# Editing a nanobody against a tail assembly chaperone

The target is a tail assembly chaperone, or possibly one domain of it.

Target sequence: MSDNNAQNQNDALITDFKARLAERAKSRYPTGTLIRFNRKDDKGVKRKYAALFAAKRWWTTSVVRGIALMSDQQFFDMLASDEVTKVEVATDFQRIK

Starting nanobody, numbered sequentially along the chain like the target: QVKLEESGGGLVQAGGSLRLSCAASGRTISIYDMGWFRQTPGKERELVAAILSILGSTHYADSVKGRFTISRDNAKSTVYLQMNSLKPEDTAVYYCAALLRYSSTAYWGPGTQVTVSS

The two are predicted to dock like this:
């Protein structure tokens, strides 16, 4: 049978994982970080989205929807959902002026 | 949900090298904080190395700094642990773990044995 010590050890390991990474989380991504992704709606229609990190929030939009302002937690919960695919972060820009 | 599976463990002589792989299925790994843990019998698991979501900054336990390197290939949904200059005290079962920053649940692989003979 599963035992309470195994569950407690898993919780302690999660806590330790978070604690050791918390100091580094402050530099995870700067203002201006840009992510694009695909998201399916309730009818299965896949749309392209972009999200900009600014002022500790994600400003998320697509061609057919206005801007949604999301907390970091809301954003990461959405990215973890089954409806989101092809998550990409921008790493380059070419200067054209 | 994400499913993790480690590979690349085995028997190696002290001073040798191994490369562990952690293949993920179900989700893009770039949104997870990924880590390698190790455990010897009778002891608690310890974090060995981690790579943060998105931009991929890294963290290492003091005992492995300069010897181990964590890396990520997002296209292959795979995280690697390059282990160089192995010592007998590195002998352990190595586990891959994934954690979304705000989740209370970590995903774990079944583990792979690394044995370093003197």
């Amino acid at each position: 049978m599963s035992d309470n010590n195994a569950q407690n050890q898993n919780d302690a390991l999660i806590t330790d994982f978070k604690a050791r990474l918390a100091e580094r989380a402050k530099s995870r991504y700067p203002t201006g970080t840009l992510i694009r992704f695909n998201r399916k709606d309730d009818k299965g229609v896949k749309r392209k989205y972009a999200a900009l990190f600014a002022a500790k929030r994600w400003w998320t939009t697509s061609v057919v929807r206005g801007i949604a302002l999301m907390s970091d937690q809301q954003f990461f919960d959405m990215l973890a959902s089954d409806e989101v695919t092809k998550v990409e972060v921008a790493t380059d820009f070419q200067r054209i002026k | 949900q994400v499913k993790l599976e480690e590979s690349g463990g085995g028997l190696v002589q002290a001073g040798g090298s191994l490369r562990l792989s952690c293949a993920a299925s179900g989700r893009t790994i770039s949104i997870y904080d990924m880590g390698w843990f190790r455990q010897t019998p009778g002891k608690e698991r310890e974090l060995v190395a981690a790579i943060l979501s998105i931009l991929g900054s890294t963290h290492y336990a003091d005992s492995v700094k300069g010897r181990f390197t964590i890396s990520r290939d997002n296209a292959k949904s795979t995280v690697y642990l390059q282990m160089n200059s192995l010592k007998p005290e590195d002998t352990a079962v190595y586990y891959c773990a994934a954690l979304l920053r705000y989740s209370s649940t970590a995903y774990w692989g079944p583990g792979t044995q690394v044995t370093v003979s003197s």

All structures here are computed, so every effect on binding is a prediction, not a measurement.

## G35P and I54L

Binder G35 lies in CDR1 and I54 in CDR2. Their partners are unknown, since the starting design cannot be placed reliably on the target. Does this mutant improve predicted binding?

Yes, it does, and it becomes the current lead. P35 rests against the target's F17, and L54 against its Y29 and F76. Nonpolar side chains plausibly suit these aromatic rings, though either edit could be responsible.

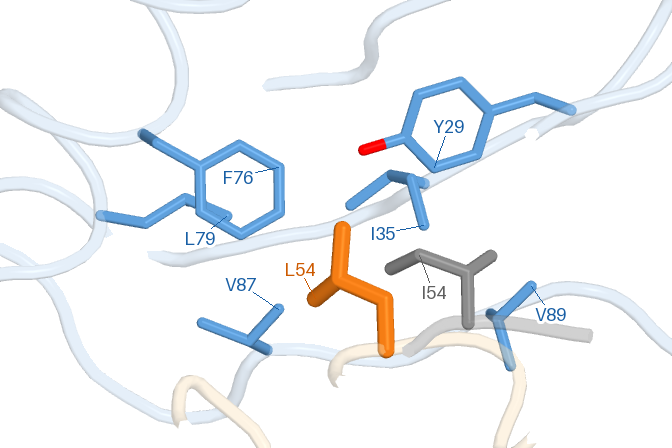
I54L near target Y29, F76 and L79, with the old side chain gray, the new one orange and target residues blue. Dashes in these pictures mark polar contacts in a single prediction; the description keeps to bonds found in a majority of the models.

## I31K and Y102P

Binder I31 touches target L79 and A80. In CDR3, binder Y102 hydrogen-bonds to target D72 and lies along Q73 and F76. Would these edits be a step backward?

Yes, predicted binding worsens sharply, and the mutant has no dependable placement. Lysine brings charge to a nonpolar contact, while proline removes both ring and hydroxyl, so either could be at fault.

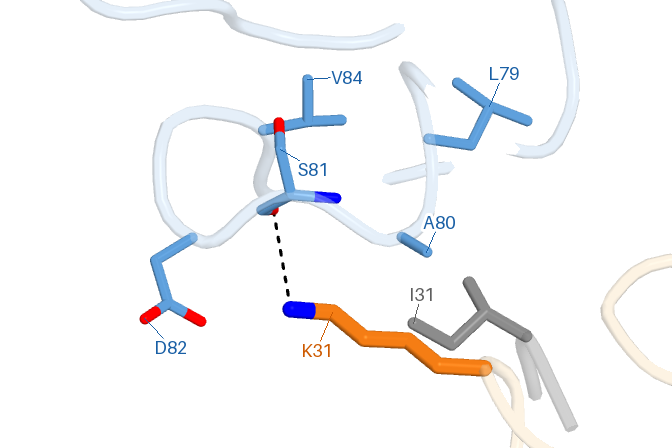
I31K near target L79, A80 and D82.

## L52Y, L100F and S103W

Binder L52 touches target L21, binder L100 touches target A80, and binder S103 makes a backbone hydrogen bond with target K18. Is the mutant a better, worse or equivalent binder?

A worse one, by prediction. Yet Y52 adds contact with target F17, F100 reaches target F76, and W103 hydrogen-bonds to target D77. These gains leave the decline unexplained, and the edits are dropped.

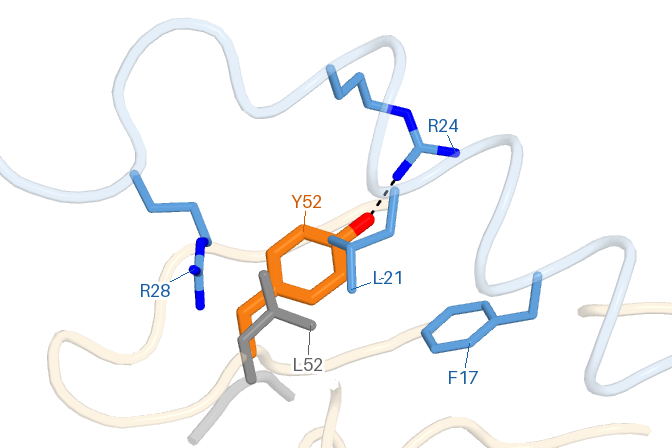
L52Y near target F17, L21 and R24.

## P35G and Y102T

Binder P35 meets target F17, while binder Y102 spans target D72, Q73 and F76. Do these edits cost any binding?

Yes, the model predicts a loss, and the binder's position becomes uncertain. Glycine has no side chain to offer the target's F17. Threonine keeps a hydroxyl but probably lacks the tyrosine's reach.

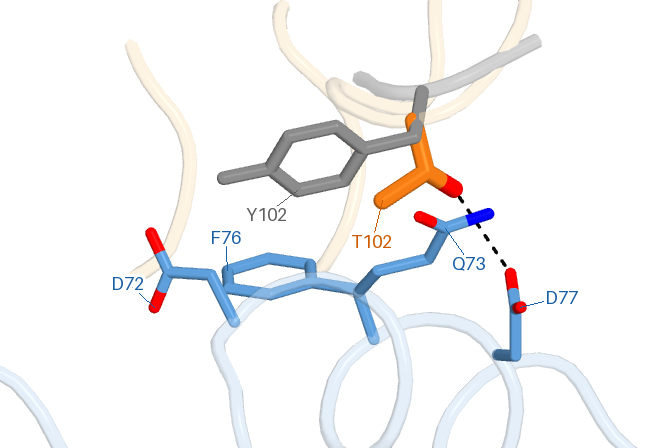
Y102T near target D72, Q73 and F76.

## L54Q and Y102H

Binder L54 touches target Y29 and F76, and binder Y102 shares that F76 while bonding to target D72. Is this mutant likely to be stickier?

No, it is predicted to be far less sticky, with no trustworthy docking. Both edits put more polar groups beside the target's F76, which may weaken the hydrophobic contact there.

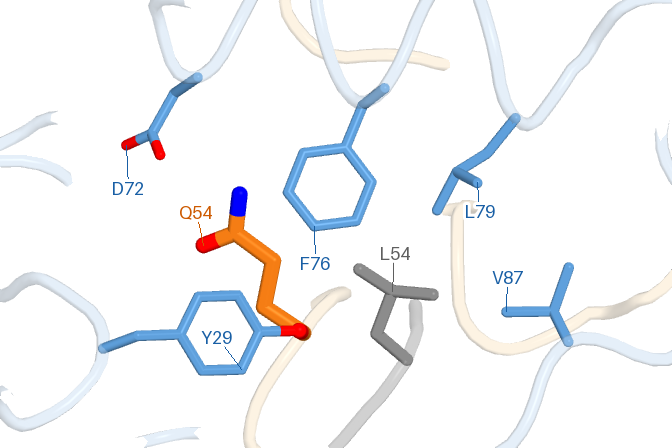
L54Q near target Y29, F76 and L79.

## I31E, L54K and Y102F

Binder I31 covers target L79 and A80, binder L54 meets target Y29 and F76, and binder Y102 bonds to target D72. True or false: this mutant binds less well than the current lead.

True, and by a wide predicted margin. No reliable complex emerges. Charges on nonpolar contacts are likely costly, so the missing tyrosine hydroxyl cannot be judged separately.

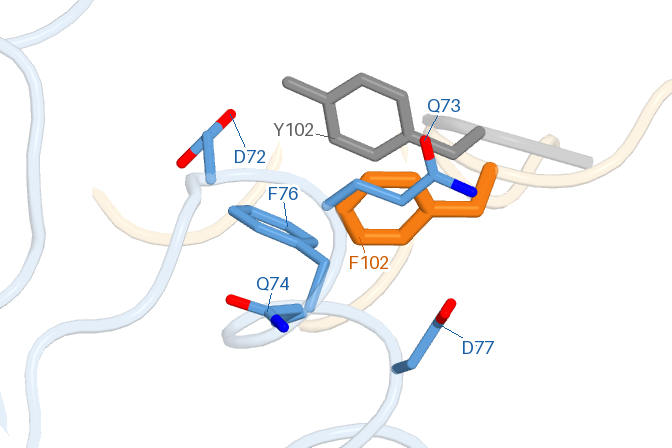
Y102F near target D72, Q73 and F76, with the mutant laid onto the earlier design's pose.

## P35F and L52T

Binder P35 sits against target F17, and binder L52 against target L21. Does this pair represent an improvement?

No, the prediction is a regression. F35 reaches target I14 as well as F17, but T52 only grazes target L21. Binder D33 loses its contact with target F17 and its salt bridge to R28. The binder seems to shift, and new framework contacts with target N10, D11 and I14 apparently fail to compensate.

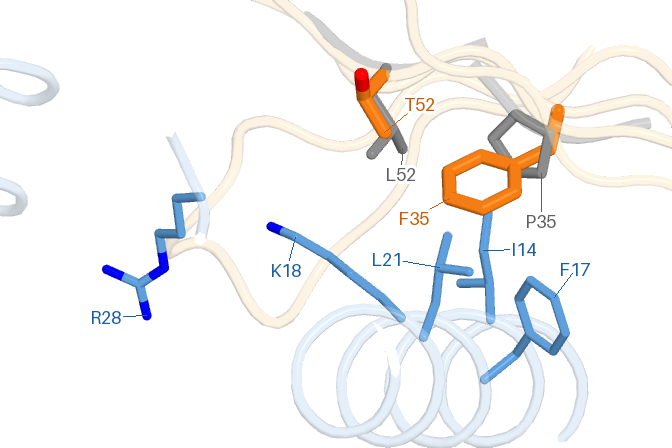
P35F and L52T near target I14, F17 and L21.

## R27P and L54T

In CDR1, binder R27 forms a salt bridge with target D82 and a hydrogen bond to the backbone of A80. Binder L54 leans on target Y29 and F76. Would these edits set the design back?

Yes, modelled binding weakens, and the arrangement of the complex is unclear. Proline can make neither of the arginine's bonds, and threonine offers less nonpolar surface than leucine. Both may matter.

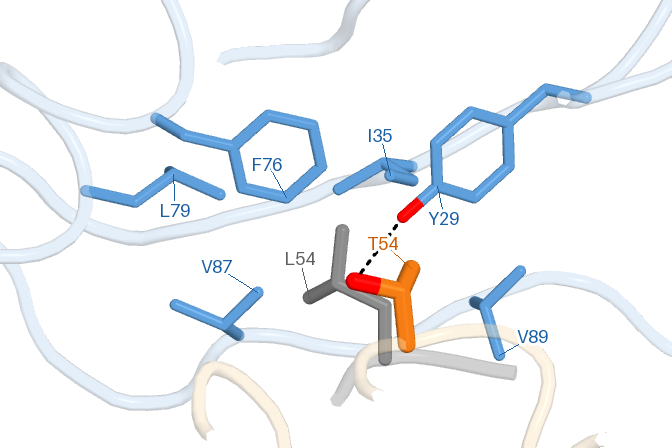
L54T near target Y29, F76 and L79.

## I31K and L99Y

Binder I31 touches target L79 and A80, while L99 in CDR3 lies against target I14, F17 and K18. Better, worse or equivalent?

Worse in the prediction, with no convincing placement. Lysine at binder position 31 again accompanies a decline, which suggests that charge is unwelcome there, although tyrosine might also crowd position 99.

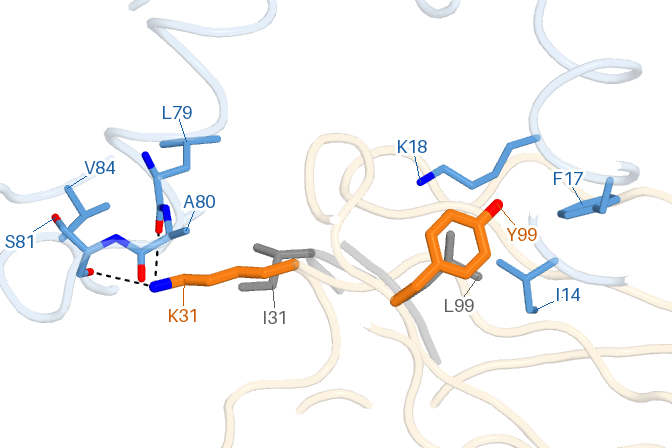
I31K and L99Y near target I14, F17, K18, L79 and A80.

## D33W and R101D

Binder D33 touches target F17 and pairs with R28. Binder R101 sits close to that same positive R28, pairs with target D72, hydrogen-bonds to Y29 and touches F76. Does the mutant give up any binding?

Yes, a great deal is predicted to go, along with any reliable pose. The edits remove the groups that made both salt bridges, and D101 would probably repel the target's D72.

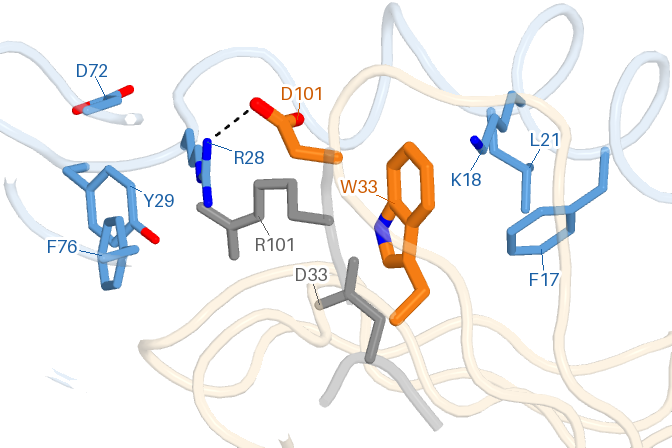
D33W and R101D near target F17, R28, Y29 and D72.

## S53D and R101Y

Binder S53, in CDR2, touches target F76. Binder R101 bonds to target D72 and Y29 despite the like charge of R28 nearby. Is the binder likely to get stickier?

No, predicted binding is about unchanged, and the current lead stays. D53 pairs with target R28 and hydrogen-bonds to Y29. Y101 hydrogen-bonds to target D72, while binder Y102 loses its own bond there. Gains and losses appear to balance, so arginine is not indispensable at binder position 101.

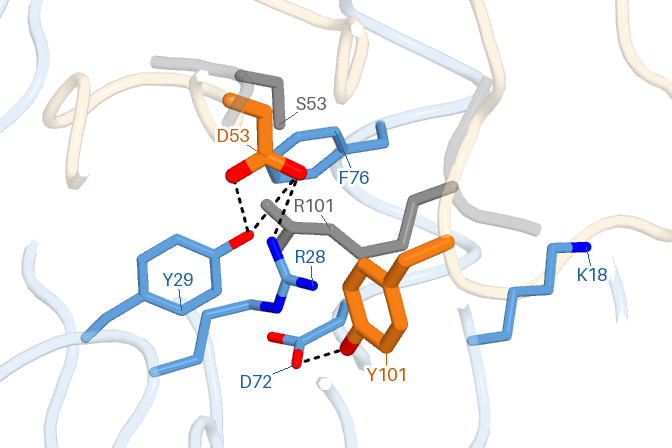
S53D and R101Y near target R28, Y29, D72 and F76.

## R27Q and S53G

Binder R27 holds target D82 and the A80 backbone, and binder S53 touches target F76. True or false: the mutant falls short of the current lead.

True, it is expected to bind less well. Neither new residue keeps a lasting contact, and binder L55 leaves target V89. Glutamine lacks the charge for a salt bridge and glycine has no side chain, which could explain the drop.

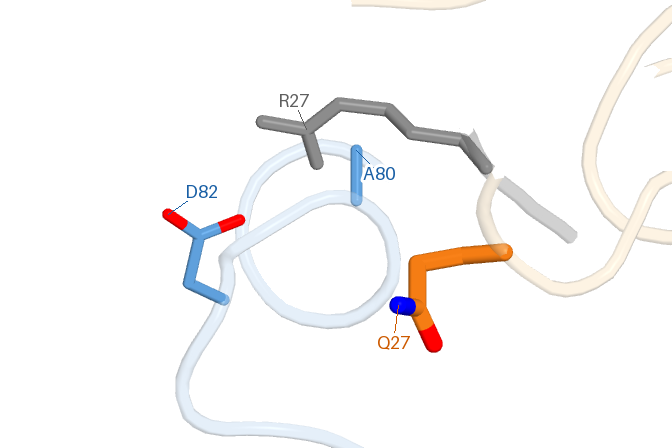
R27Q near target A80 and D82.

## A50G and R101Q

Binder A50, in CDR2, touches target F17, and binder R101 engages target R28, Y29, D72 and F76. Do these edits improve binding?

No, computed binding declines. G50 loses touch with the target. Q101 keeps the bond to target Y29 and adds a backbone bond with K18, but lets go of D72 and F76. Removing the like charge is evidently not enough to offset the pair's losses.

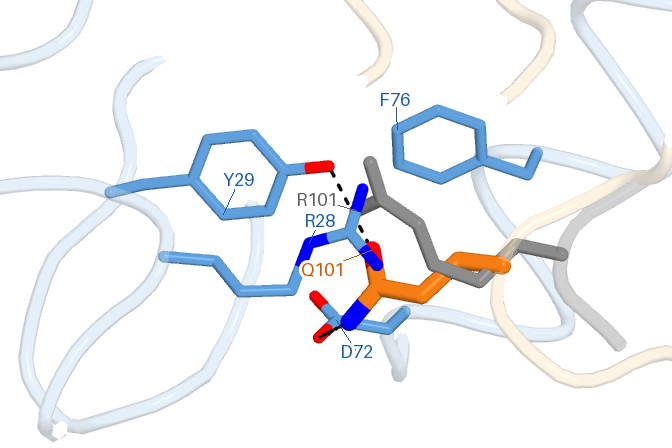
R101Q near target R28, Y29, D72 and F76.

## L99M and L100Y

Binder L99 lies against target I14, F17 and K18, whereas binder L100 touches only target A80. Would this be a step backward?

No, it is a predicted step forward, and both edits enter the current lead. M99 keeps target I14 and F17. Y100 rests on target F76 and hydrogen-bonds to the D77 side chain and the F76 and D77 backbone, while its own backbone bonds to K18. The hydroxyl, absent from the earlier F100, may be what helps, though no mutant isolates it.

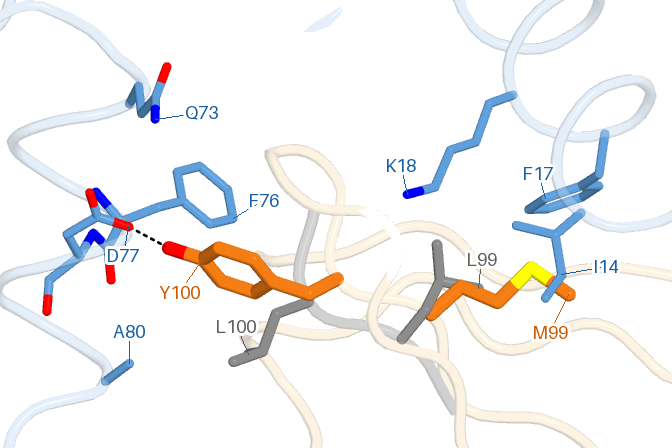
L99M and L100Y near target I14, F17, K18, F76 and D77.

## A50Y, S53A and A97Y

Binder A50 touches target F17, binder S53 touches target F76, and A97 in CDR3 makes no consistent contact. How does the mutant rate: better, worse or equivalent?

Better, by prediction, so it becomes the current lead. Y50 covers target F17 and L21 and hydrogen-bonds to R24. Y97 reaches target L13 and bonds to N10, while A53 stays on target F76. The tyrosines plausibly fill open space along this target helix, with their hydroxyls meeting polar neighbors, but credit belongs to the set.

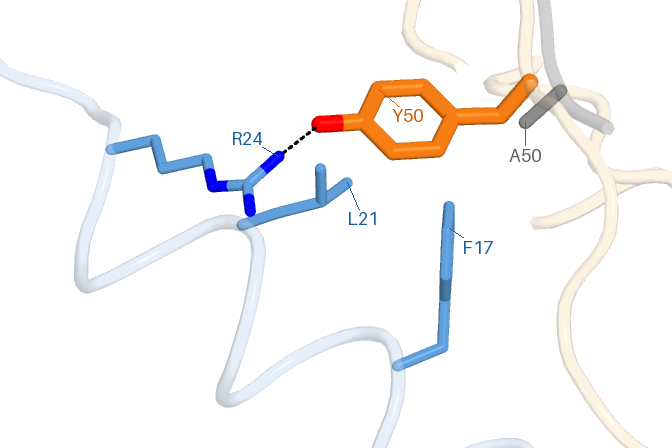
A50Y near target F17, L21 and R24.

## Y97F and Y102L

Binder Y97 bonds to target N10 and touches L13. Binder Y102 bonds to target D72 and touches Q73 and F76. Is there a cost in binding?

Yes, a large predicted one. F97 moves to target I14 and F17, and L102 turns to target L21. Neither side chain can hydrogen-bond, and both leave their former partners, suggesting that the tyrosines help position the binder.

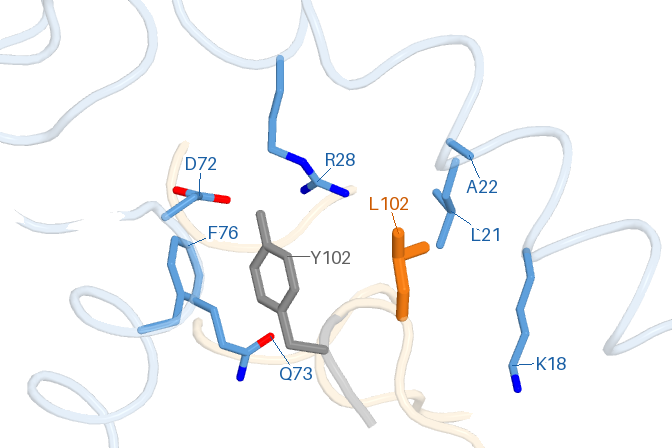
Y102L near target L21, D72, Q73 and F76.

## Y50F, Y97V and Y102N

These binder tyrosines hydrogen-bond to target R24, N10 and D72, respectively, and their rings lie against the target. Is the mutant likely to hold on more tightly?

No, its predicted grip is much weaker. F50 stays against target F17, L21 and R24 without the hydrogen bond. V97 merely brushes target I14, and N102 bonds to target Q73 but misses D72 and F76. Lost hydroxyls and lost ring surface may both contribute.

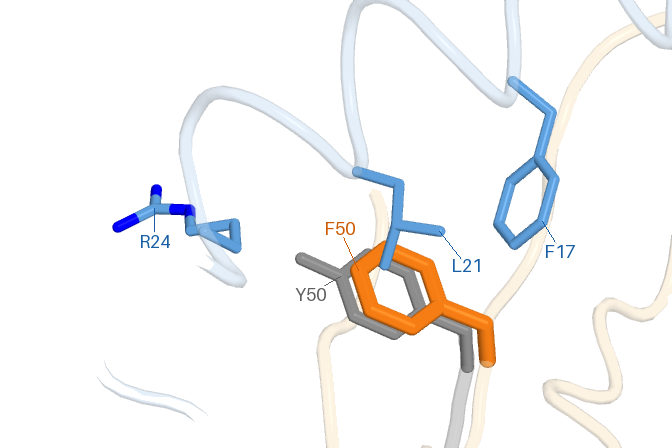
Y50F near target F17, L21 and R24.

## P35V and S103E

Binder P35 meets target F17, and the backbone of binder S103 bonds to target K18. True or false: the mutant no longer matches the current lead.

True, predicted binding falls steeply. V35 still meets target F17, but E103 finds no stable partner, despite the target's positive K18. Binder R45, L47 and H59 lose target L13, R20 and R24, respectively. A change in loop shape or seating may be involved, though the contacts do not identify its cause.

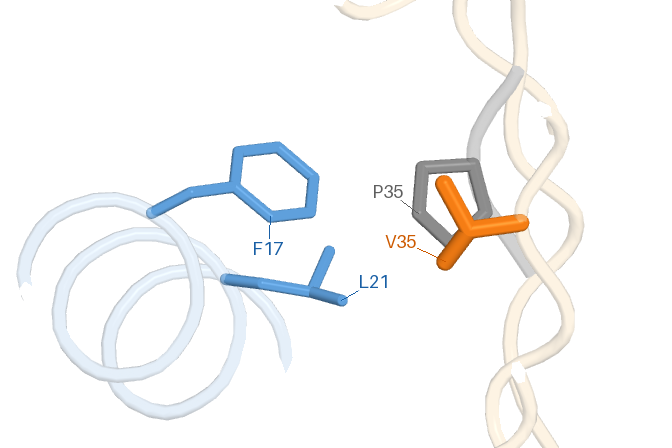
P35V near target F17 and L21.

## L54I, M99R and Y100L

Binder L54 nestles among target Y29, F75, F76 and L79. Binder M99 touches target I14 and F17, and binder Y100 bonds to target K18, F76 and D77. Is this mutant an improvement?

No, it is a large predicted regression. I54 keeps target Y29 and F76 but trades F75 and L79 for I35. R99 brings positive charge beside target K18, and L100 touches only target A80. Repulsion and lost hydrogen bonds are likely contributors.

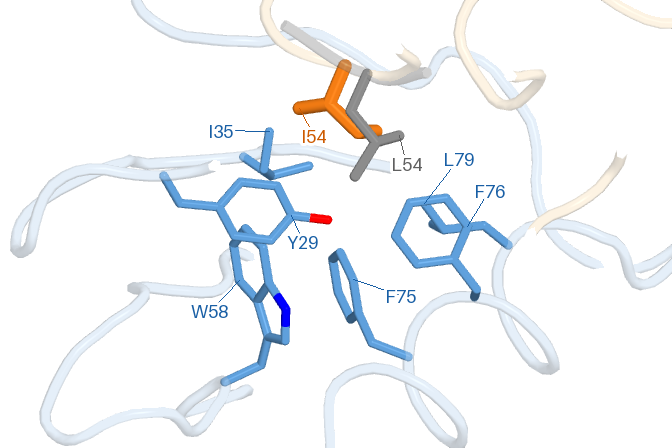
L54I near target Y29, I35, F75, F76 and L79.

## What this target wants

The best design carries G35P, A50Y, S53A, I54L, A97Y, L99M and L100Y. It is predicted to bind far better than the start, with moderate confidence in the modelled interface.

Final sequence: QVKLEESGGGLVQAGGSLRLSCAASGRTISIYDMPWFRQTPGKERELVAYILALLGSTHYADSVKGRFTISRDNAKSTVYLQMNSLKPEDTAVYYCYAMYRYSSTAYWGPGTQVTVSS

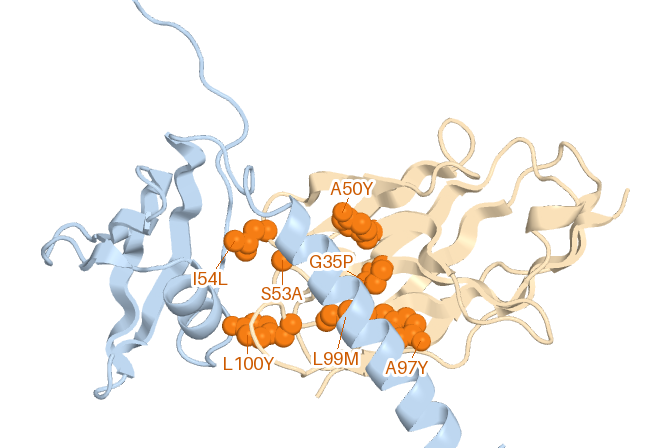
The whole final complex, with the target pale blue, the binder pale orange and side chains that differ from the start as orange spheres.

Because every mutant combines edits, preferences at single positions remain inferences. The predictions favor nonpolar cover for two target surfaces. The helix bearing L13, I14, F17 and L21 takes the binder's P35, L52 and M99, supported by framework F37, L47 and W108. The patch around target Y29, F76, L79 and A80 takes the binder's I31, A53 and L54.

They also favor tyrosines where a ring can lie on the surface and a hydroxyl can reach a polar partner: binder Y50 to target R24, Y97 to N10, Y100 to D77 and Y102 to D72. Every mutant replacing binder Y102 fares worse. Binder R27 suits target D82, and binder R101 suits target D72, although tyrosine at 101 is tolerated alongside D53.

The predictions argue against charge at binder positions 31 and 54, polar replacements for L54, positive charge at 99, and acidic residues at 101 or 103. They also discourage enlarging side chains merely to add contacts, since a mutant can touch more of the target and still be predicted to bind less well.